# Antibody Fv against Bacillaceae uracil-DNA glycosylase: mutation notes

The target was a short sequence annotated as uracil-DNA glycosylase from Bacillaceae, possibly only one domain of the protein. Enzymes of this name remove uracil from DNA.

Target sequence: MISNKYQVCATCIHFQSTRTDQRMTYRCKRLGFETKPDYSFDCWTPTDTVIKLMKKRGDLPNDERT

The binder was an antibody Fv, a heavy and a light variable domain. Residues were numbered sequentially along each chain, not by an antibody scheme.

Starting design: VH: QVQLVQSGAEVKKPGSSVKVSCKASGGSISNHPVSWVRQAPGQGLEWMGWILPIVGMTNYAQKFQGRVIITADESSNTAYMELNSLKSEDTAVYYCAKSHSERYRYRPPDPASYLDIWGQGTMVTVSS VL: DIVLTQTPLSLPVSLGDQASISCRSSQSAVKSNSKNSFHWYLQKPGQSPKLLIYKVSNRFSGVPDRFSGSGSGTDFTLKISRVEAEDLGVYFCSQDDSSDSFTFGAGTKLELK

In silico complex, binder last:
Amino acid sequence: MISNKYQVCATCIHFQSTRTDQRMTYRCKRLGFETKPDYSFDCWTPTDTVIKLMKKRGDLPNDERT
Amino acid sequence: QVQLVQSGAEVKKPGSSVKVSCKASGGSISNHPVSWVRQAPGQGLEWMGWILPIVGMTNYAQKFQGRVIITADESSNTAYMELNSLKSEDTAVYYCAKSHSERYRYRPPDPASYLDIWGQGTMVTVSS
Amino acid sequence: DIVLTQTPLSLPVSLGDQASISCRSSQSAVKSNSKNSFHWYLQKPGQSPKLLIYKVSNRFSGVPDRFSGSGSGTDFTLKISRVEAEDLGVYFCSQDDSSDSFTFGAGTKLELK
């Protein structure tokens, strides 16, 4: 589990955004419920794009402990 | 505690643009949406949009779509709002405000968004 | 679009009075929001707005217990049991939707008689 500033639904592989009419709806595909981009859950799994961003910014935790 | 400090007042001509900054201290805004809300003299509050700084995700109110650009510089812990094609009706105090972000183990019973910390406001006057 | 109607728009009081402010959400202009997405903000004179009550009835940190929020459906109420001088200002109700768009009521000015 990574507890950090990136740990939000918007950076999660399960995050799904859908435009319906003039409204955005945000869902978690894993848990099957409506969420928000900034909510944080223990099950969080970052996308590959987010992992690359973390590495580029020097924010990826040292993996010697994993 | 997080504090939001905004740039100073501006006087602008119609047709020009303004860019207001909102710098956070005492905590990171990277994983919290930052909204911009304006208040015309003697009037109520009008939400313009938000940004989630960590990834630059934005959502704009339809009234401002195409005229407002909200950005963030995560390294300086600062959000920005740029409003283009200014009109006299854009004369207002512009506030930035941070959303509360919640940490859950499981699905929240009633998800909601609310603005827990506000900047001091920036007066933008648009006049000939 | 959500329309929030606050009543009254002006509420003159004496210190120590009980005060009550109502907020109604338009069902015809609002995607139905059964999620308790109503909040209250106070803007004291010369200051920025500050969060007072979130999610209908929860007092934000540092808010005295003389403030209480209640309501359900489309009708929500803010009550102040005994008004103090520091409570004067403009109260805004607010609603958010699924896309985190925000709507504010027109405000209720709490002022001395």

The site on the target was mostly loop. One stretch ran from F33 to D42 and mixed aromatic residues (F33, Y39, F41) with charged ones (E34, K36, D38, D42). Around it lay the N-terminal loop with K5 and Y6, the strand residues F15, M24 and Y26, and the helix residues A10, T11 and R57. In the starting model, heavy CDR-H3 covered the F33 to D42 loop, CDR-H1 and CDR-H2 reached K5, Y6 and P37, and light CDR-L3 sat near M24 and K36.

Structures and outcomes alike were computed, not measured in the laboratory. "Parent sequence" below means the best design at that point.

## 1. Heavy R105Y, heavy P111D, light K35R

In this triple mutant, predicted recognition of the target was poorer than in the parent sequence, here the starting design. Heavy R105 in CDR-H3 had formed a salt bridge with target D42, and heavy P111 had packed against target K36. Light K35 in CDR-L1 had no steady contact. The mutant's pose was too uncertain to read new contacts. Tyrosine cannot replace arginine's positive charge opposite D42, which may have contributed, but the three mutations were not separated. The parent sequence stayed.

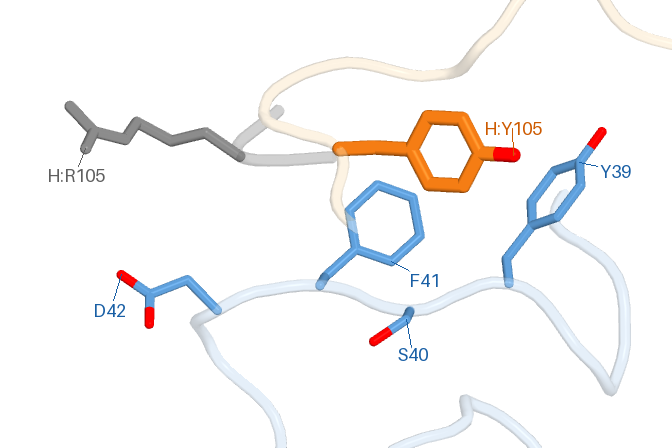
Close-up of heavy R105Y in CDR-H3, with the old side chain gray, the new one orange, and target residues Y39, S40, F41 and D42 blue. Here and below, any dashes link polar atoms that lie close in one sampled model; the description keeps to bonds found in a majority of the models.

## 2. Heavy Y104F, light S98K

Mutation: heavy Y104F with light S98K; predicted binding call: about unchanged relative to the parent sequence. Heavy F104 kept the tyrosine's packing on target Y39 and F41 and its backbone pairing with S40, so the lost hydroxyl probably mattered little. Light S98 had bonded through its side chain to the backbone of target M24. Light K98 instead formed a salt bridge with target E34, and its backbone bonded to K36. Elsewhere, heavy E74 lost its salt bridge with target K5. The parent sequence was kept.

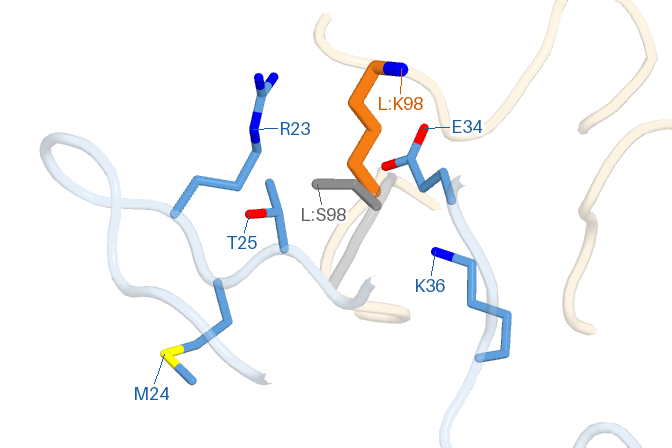
Close-up of light S98K in CDR-L3, with target residues R23, M24, T25, E34 and K36.

## 3. Light S98Y

Were the binder to take on light S98Y, the expected result would be little or no change in binding. The serine's hydrogen bond to the backbone of target M24 disappeared, and the tyrosine found no steady partner on the target. Heavy E74 again lost its salt bridge with target K5, while light D100 no longer sat close to the like-charged target D38. The serine's single hydrogen bond was probably not essential. The mutation was not carried forward.

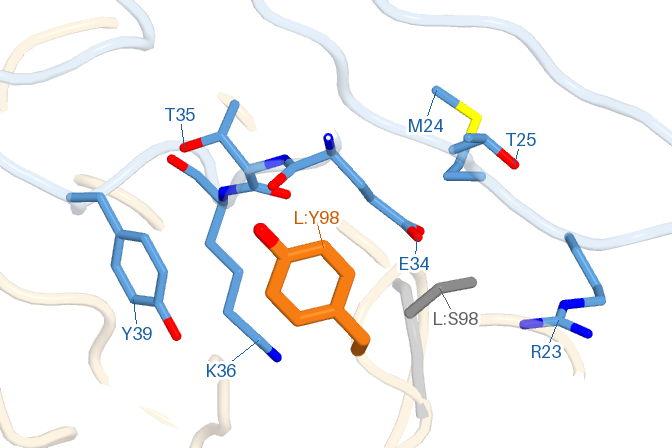
Close-up of light S98Y in CDR-L3, with target residues R23, M24, T25, E34, T35, K36 and Y39.

## 4. Heavy V55I, heavy S99M

Next to the parent sequence, the heavy V55I, S99M mutant was predicted to bind the target better. Heavy V55 in CDR-H2 had only grazed target T11; heavy I55 packed against both A10 and T11. Isoleucine's slightly larger nonpolar side chain plausibly helped there. Heavy residue 99 in CDR-H3 had no steady contact as serine or as methionine, so its share of the gain was unclear. Light Q27 and light N33 also gained hydrogen bonds to target R23 and K36. Both mutations entered the new parent sequence.

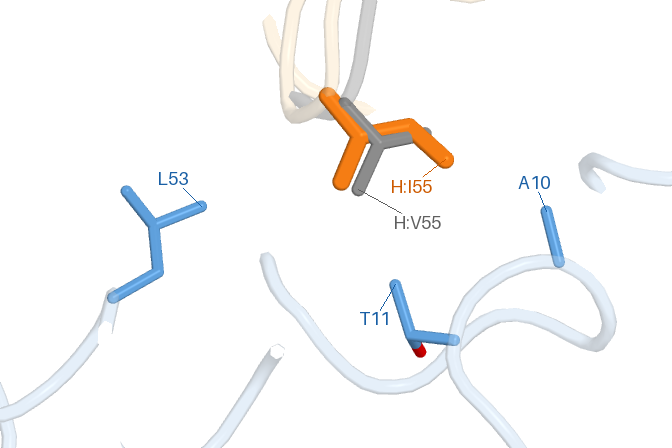
Close-up of heavy V55I in CDR-H2, with target residues A10, T11 and L53.

## 5. Heavy R103D, heavy R105K, heavy A112F

This triple mutant's predicted binding to the target fell far below that of the parent sequence. Heavy R103 had packed on target S40, heavy R105 had held a salt bridge with D42, and heavy A112 had lightly touched Y39. No replacement contacts could be trusted. R103D put a negative charge in a region already containing target D42, a likely source of repulsion, although the other two mutations may have shared in the loss. None was kept.

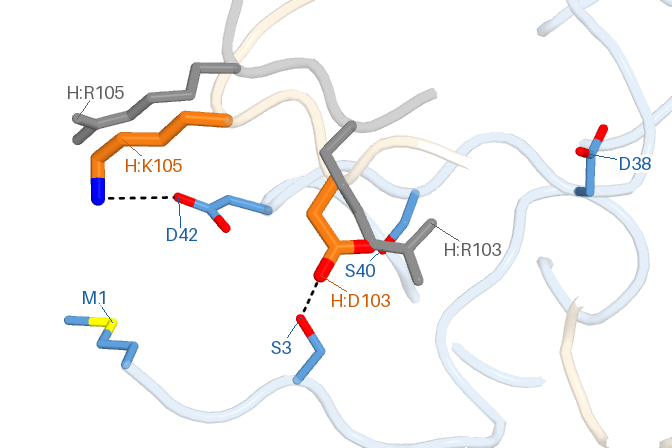
Close-up of heavy R103D and heavy R105K in CDR-H3, with target residues M1, S3, D38, S40 and D42.

## 6. Heavy L52Y, heavy S101V, heavy R105K

In this mutant, predicted recognition of the target was far poorer than in the parent sequence. Heavy L52 in CDR-H2 had packed on target P37, heavy S101 in CDR-H3 had hydrogen-bonded to D38, and heavy R105 had paired with D42. The model gave no dependable placement for the replacements. Valine's side chain cannot form the hydrogen bond that serine made to D38, which may have hurt, but the trial could not divide the loss among its mutations. The parent sequence stayed.

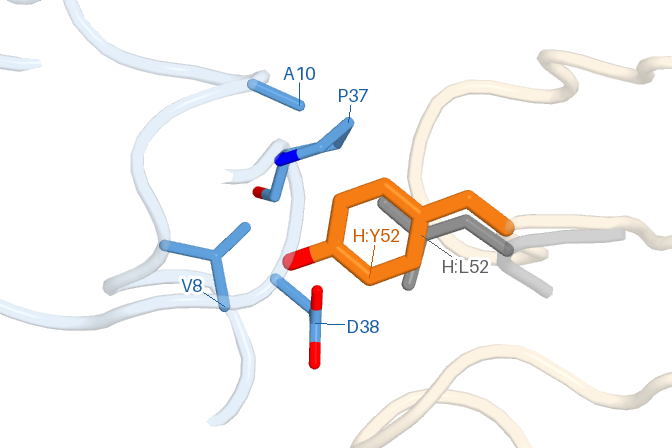
Close-up of heavy L52Y in CDR-H2, with the mutant laid onto the earlier design's pose and target residues V8, A10, P37 and D38.

## 7. Heavy Y104F, heavy R105K, light A29L

Mutation: heavy Y104F, heavy R105K and light A29L; predicted binding call: improved relative to the parent sequence. Heavy F104 preserved the contacts with target Y39, S40 and F41. Heavy K105 kept a positive charge but only lightly touched D42, and light residue 29 in CDR-L1 had no steady contact before or after. Heavy P111 gained packing on target E34 and T35, while light Q27, N33 and S98 lost hydrogen bonds. These mixed changes did not explain the gain, nor which mutation produced it. All three were carried forward.

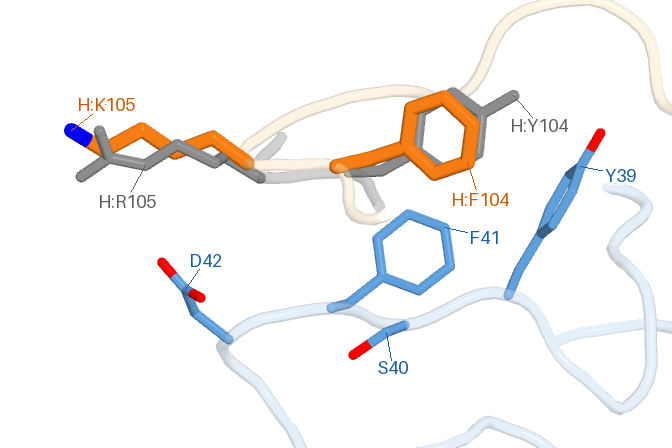
Close-up of heavy Y104F and heavy R105K in CDR-H3, with target residues Y39, S40, F41 and D42.

## 8. Heavy L52Y, heavy P108Y, light S99T

Were the binder to take on these three mutations, the expected result would be a large loss of binding. In the parent sequence, heavy L52 packed on target P37 and heavy P108 packed among F33, Y39 and F41, while light S99 made slight contact with Y26. The mutant's contacts could not be assigned with confidence. Tyrosine is bulkier than leucine or proline and may have fitted poorly at either heavy position, but neither was tested alone. The parent sequence was unchanged.

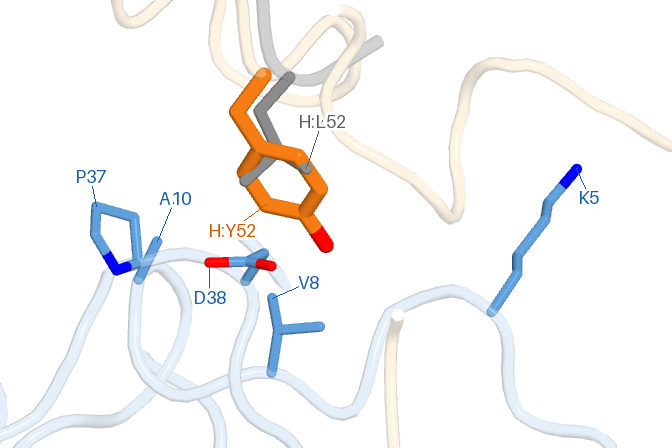
Close-up of heavy L52Y in CDR-H2, with target residues K5, V8, A10, P37 and D38.

## 9. Heavy S113G

Next to the parent sequence, the heavy S113G mutant was predicted to bind the target far worse. Heavy S113, late in CDR-H3, had hydrogen-bonded to target K36; glycine, with no side chain to offer, made only marginal contact there. The surrounding loop also changed: heavy R103 lost its salt bridge with target D42, and heavy P108 lost its packing on Y39 and F41. Losing the polar side chain probably contributed. Serine remained.

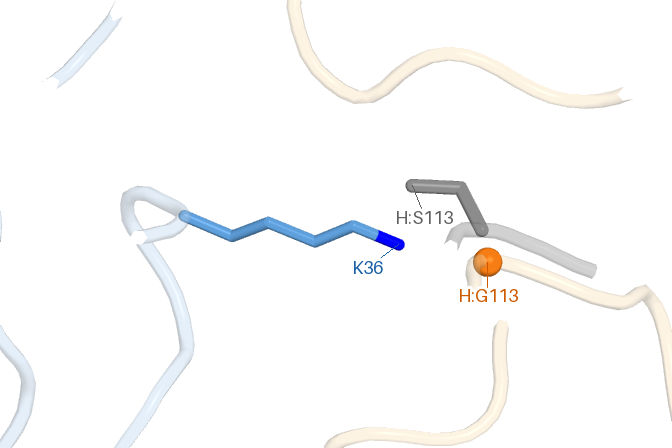
Close-up of heavy S113G in CDR-H3, with target residue K36.

## 10. Heavy P111L

The heavy P111L mutant's binding to the target was predicted to outperform that of the parent sequence. Heavy P111 had packed on target E34, T35, K36 and Y39, and leucine retained all of these except K36. Nearby, heavy Y106 gained contact with target D42 and C43, and heavy P109 with F33, while heavy P108 lost Y39 and F41. Leucine's larger nonpolar side chain may have suited this patch, though the contact changes alone did not prove it. Heavy L111 joined the parent sequence.

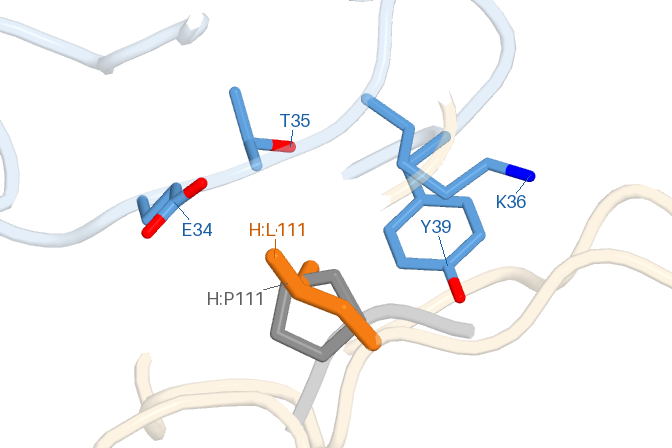
Close-up of heavy P111L in CDR-H3, with target residues E34, T35, K36 and Y39.

## 11. Heavy Y106D

In the heavy Y106D mutant, predicted recognition of the target was about equal to that of the parent sequence. Heavy Y106 had packed on target L31, D42 and C43. Aspartate still touched L31 and C43, and its side chain bonded to the backbone of D42 and C43, but it also brought a negative charge close to D42. The new hydrogen bonds may have offset that repulsion. Heavy Y106 was retained.

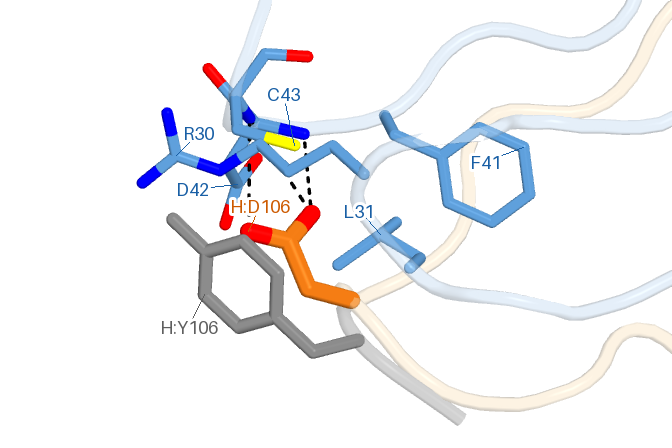
Close-up of heavy Y106D in CDR-H3, with target residues R30, L31, F41, D42 and C43.

## 12. Heavy S113Y

Mutation: heavy S113Y; predicted binding call: weakened relative to the parent sequence. The serine's hydrogen bond to target K36 gave way to packing of the tyrosine against the same lysine. Heavy P109 gained contact with target T35, while heavy Y106 lost D42 and light S99 lost K36. Tyrosine's much larger side chain may have been harder to fit than serine. The parent sequence kept heavy S113.

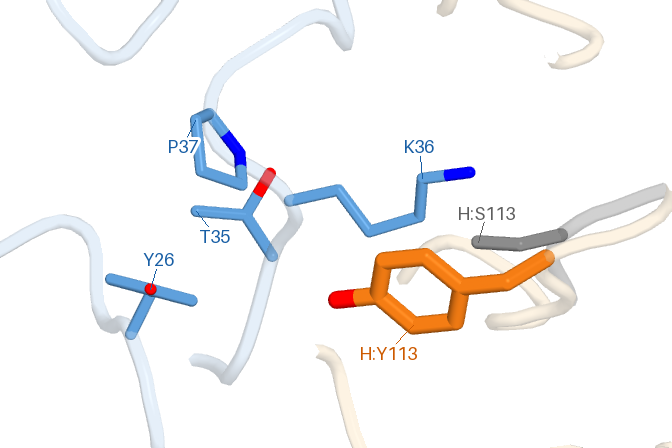
Close-up of heavy S113Y in CDR-H3, with target residues Y26, T35, K36 and P37.

## 13. Heavy Y106M, heavy R107M, light D97Y

Were the binder to take on this trio, the expected result would be a large loss of binding. Heavy M106 lost the tyrosine's contacts with target L31, D42 and C43. Heavy residue 107 touched F33 and F41 only lightly in either form. In CDR-L3, light D97 had formed a salt bridge with target R23, but light Y97 merely brushed it. Losing that opposite charge probably hurt, although the trial did not isolate it. All three mutations were dropped.

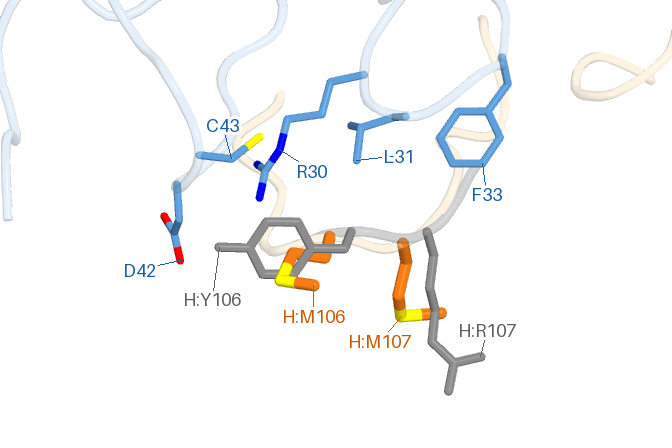
Close-up of heavy Y106M and heavy R107M in CDR-H3, with target residues R30, L31, F33, D42 and C43.

## 14. Heavy N31Q

Next to the parent sequence, the heavy N31Q mutant was predicted to bind the target about equally well. Heavy N31 in CDR-H1 had packed on target K5. The longer glutamine kept that contact, added packing on V8, and used its side chain to bond to the backbone of N4 and K5. Heavy Y106 lost D42 and heavy A112 lost its backbone bond to K36, which may have cancelled the local gain. Asparagine stayed.

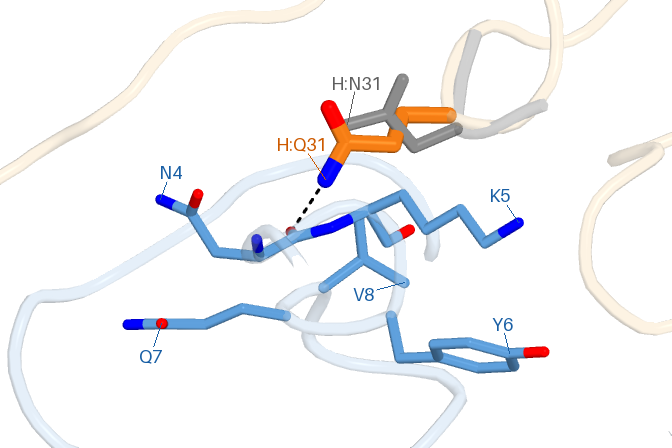
Close-up of heavy N31Q in CDR-H1, with target residues N4, K5, Y6, Q7 and V8.

## 15. Heavy N31R

The heavy N31R mutant's predicted binding to the target roughly paralleled that of the parent sequence. Arginine still packed on target K5 and its side chain bonded to the backbone of N4. Light D96 gained a salt bridge with target K36, while heavy A112 lost its backbone bond to that residue. Placing a positive charge near K5 may have limited any benefit. The parent sequence again kept heavy N31.

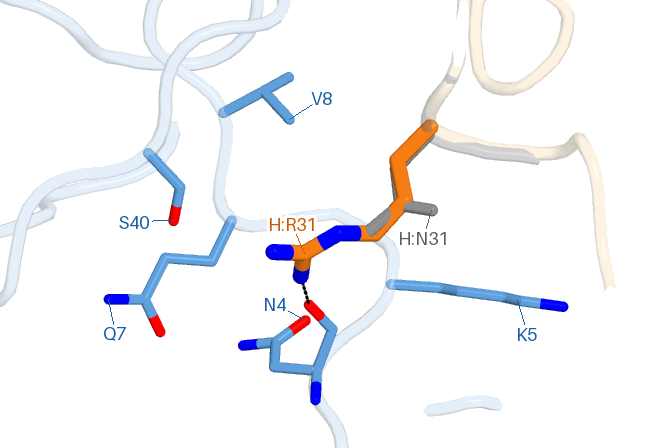
Close-up of heavy N31R in CDR-H1, with target residues N4, K5, Q7, V8 and S40.

## 16. Heavy R103L

In the heavy R103L mutant, predicted recognition of the target was far poorer than in the parent sequence. Heavy R103 had packed on target S40 and formed a salt bridge with D42. Leucine kept the S40 contact and added F41, but could not pair with D42. Heavy S101 also lost packing on target D38. The missing positive charge was the likeliest reason for the drop. Arginine was retained.

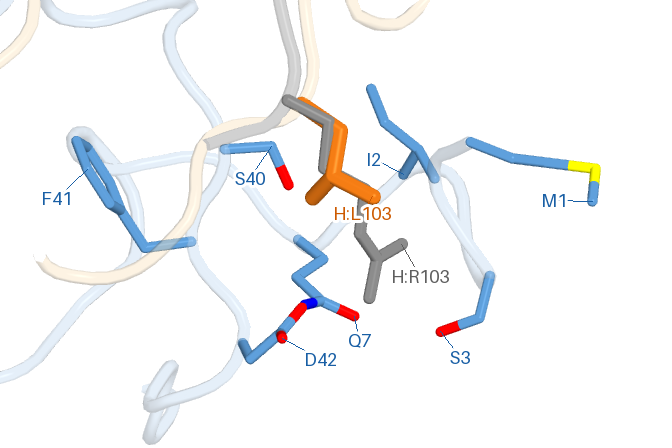
Close-up of heavy R103L in CDR-H3, with target residues M1, I2, S3, Q7, S40, F41 and D42.

## 17. Light D100S

Mutation: light D100S; predicted binding call: improved relative to the parent sequence. Light D100 in CDR-L3 had packed on target R23; light S100 instead hydrogen-bonded to K36. In CDR-H3, heavy P108 regained target Y39 and F41 and heavy R107 packed on F33, while heavy Y106 lost D42 and C43. The small, uncharged serine may have suited this crowded, mixed-charge area better. Light S100 entered the parent sequence.

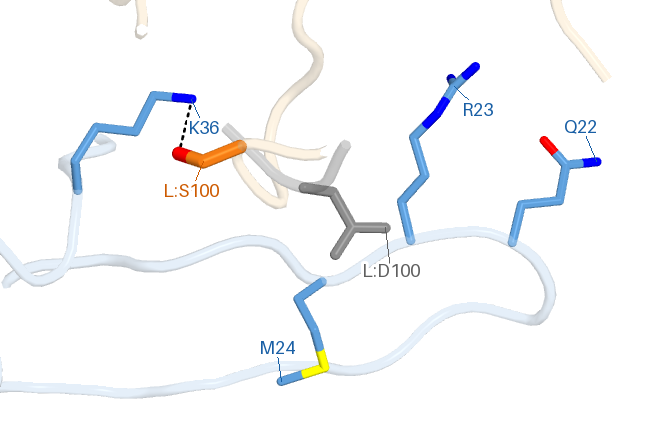
Close-up of light D100S in CDR-L3, with target residues Q22, R23, M24 and K36.

## 18. Heavy L111Y

Were the binder to take on heavy L111Y, the expected result would be a loss of binding. Heavy L111 had packed on target E34, T35, K36 and Y39; tyrosine kept all but T35. Heavy W50 gained packing on target P37 and light N33 on E34, but heavy P108 lost F33. Tyrosine's bulk and polar hydroxyl may have suited this patch less well than leucine. Heavy L111 remained.

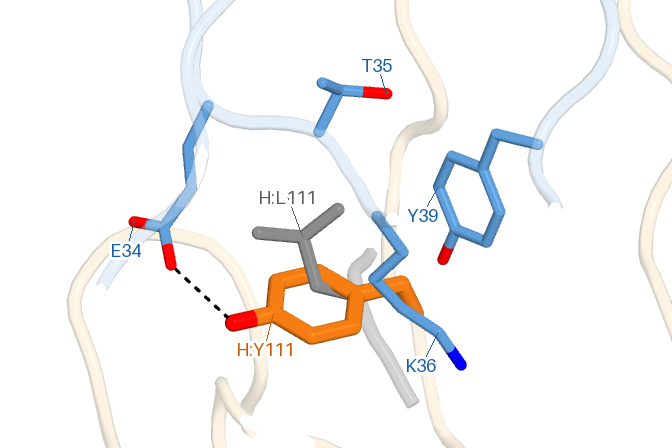
Close-up of heavy L111Y in CDR-H3, with target residues E34, T35, K36 and Y39.

## Final design

The best design was the parent sequence left after light D100S. It carried heavy V55I, S99M, Y104F, R105K and P111L, and light A29L and D100S. It was predicted to bind far better than the starting design.

Final design: VH: QVQLVQSGAEVKKPGSSVKVSCKASGGSISNHPVSWVRQAPGQGLEWMGWILPIIGMTNYAQKFQGRVIITADESSNTAYMELNSLKSEDTAVYYCAKMHSERFKYRPPDLASYLDIWGQGTMVTVSS VL: DIVLTQTPLSLPVSLGDQASISCRSSQSLVKSNSKNSFHWYLQKPGQSPKLLIYKVSNRFSGVPDRFSGSGSGTDFTLKISRVEAEDLGVYFCSQDDSSSSFTFGAGTKLELK

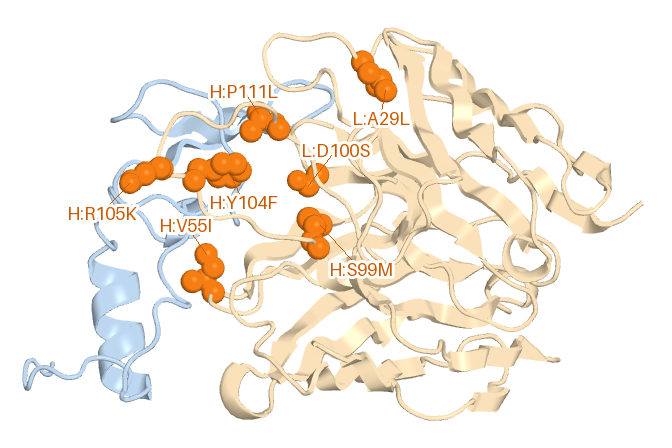
The whole final complex, with the target pale blue, the binder pale orange, and side chains that differ from the start shown as orange spheres.

## What this target wants from a binder

The predictions favored a CDR-H3 that met the target's F33 to D42 loop with both charge and nonpolar surface. Heavy 103 called for arginine, opposite target D42: leucine alone was far worse, and aspartate was far worse in company with other mutations. Heavy 104 accepted phenylalanine beside target Y39 and F41. Heavy 111 favored leucine over proline or tyrosine; aspartate appeared only in a losing combination. Heavy 113 favored serine over glycine or tyrosine, although its hydrogen bond to target K36 was absent from the final model's main contacts.

In CDR-H2, isoleucine at heavy 55 looked suitable near target A10, but arrived together with heavy S99M. Leucine at heavy 52, against target P37, was best left alone: tyrosine there featured in two heavy losses, never by itself. In the light chain, serine at 100 was favored over aspartate, while aspartate at 97 offered a sensible partner for target R23, with the evidence again coming from a combination.

Some positions were forgiving. Heavy 31 tolerated glutamine or arginine near target K5, heavy 106 tolerated aspartate, and light 98 tolerated tyrosine, as well as lysine alongside heavy Y104F. The main things to avoid were removing the positive charge at heavy 103, altering the small polar residue at heavy 113, and assuming that an added contact would improve predicted binding.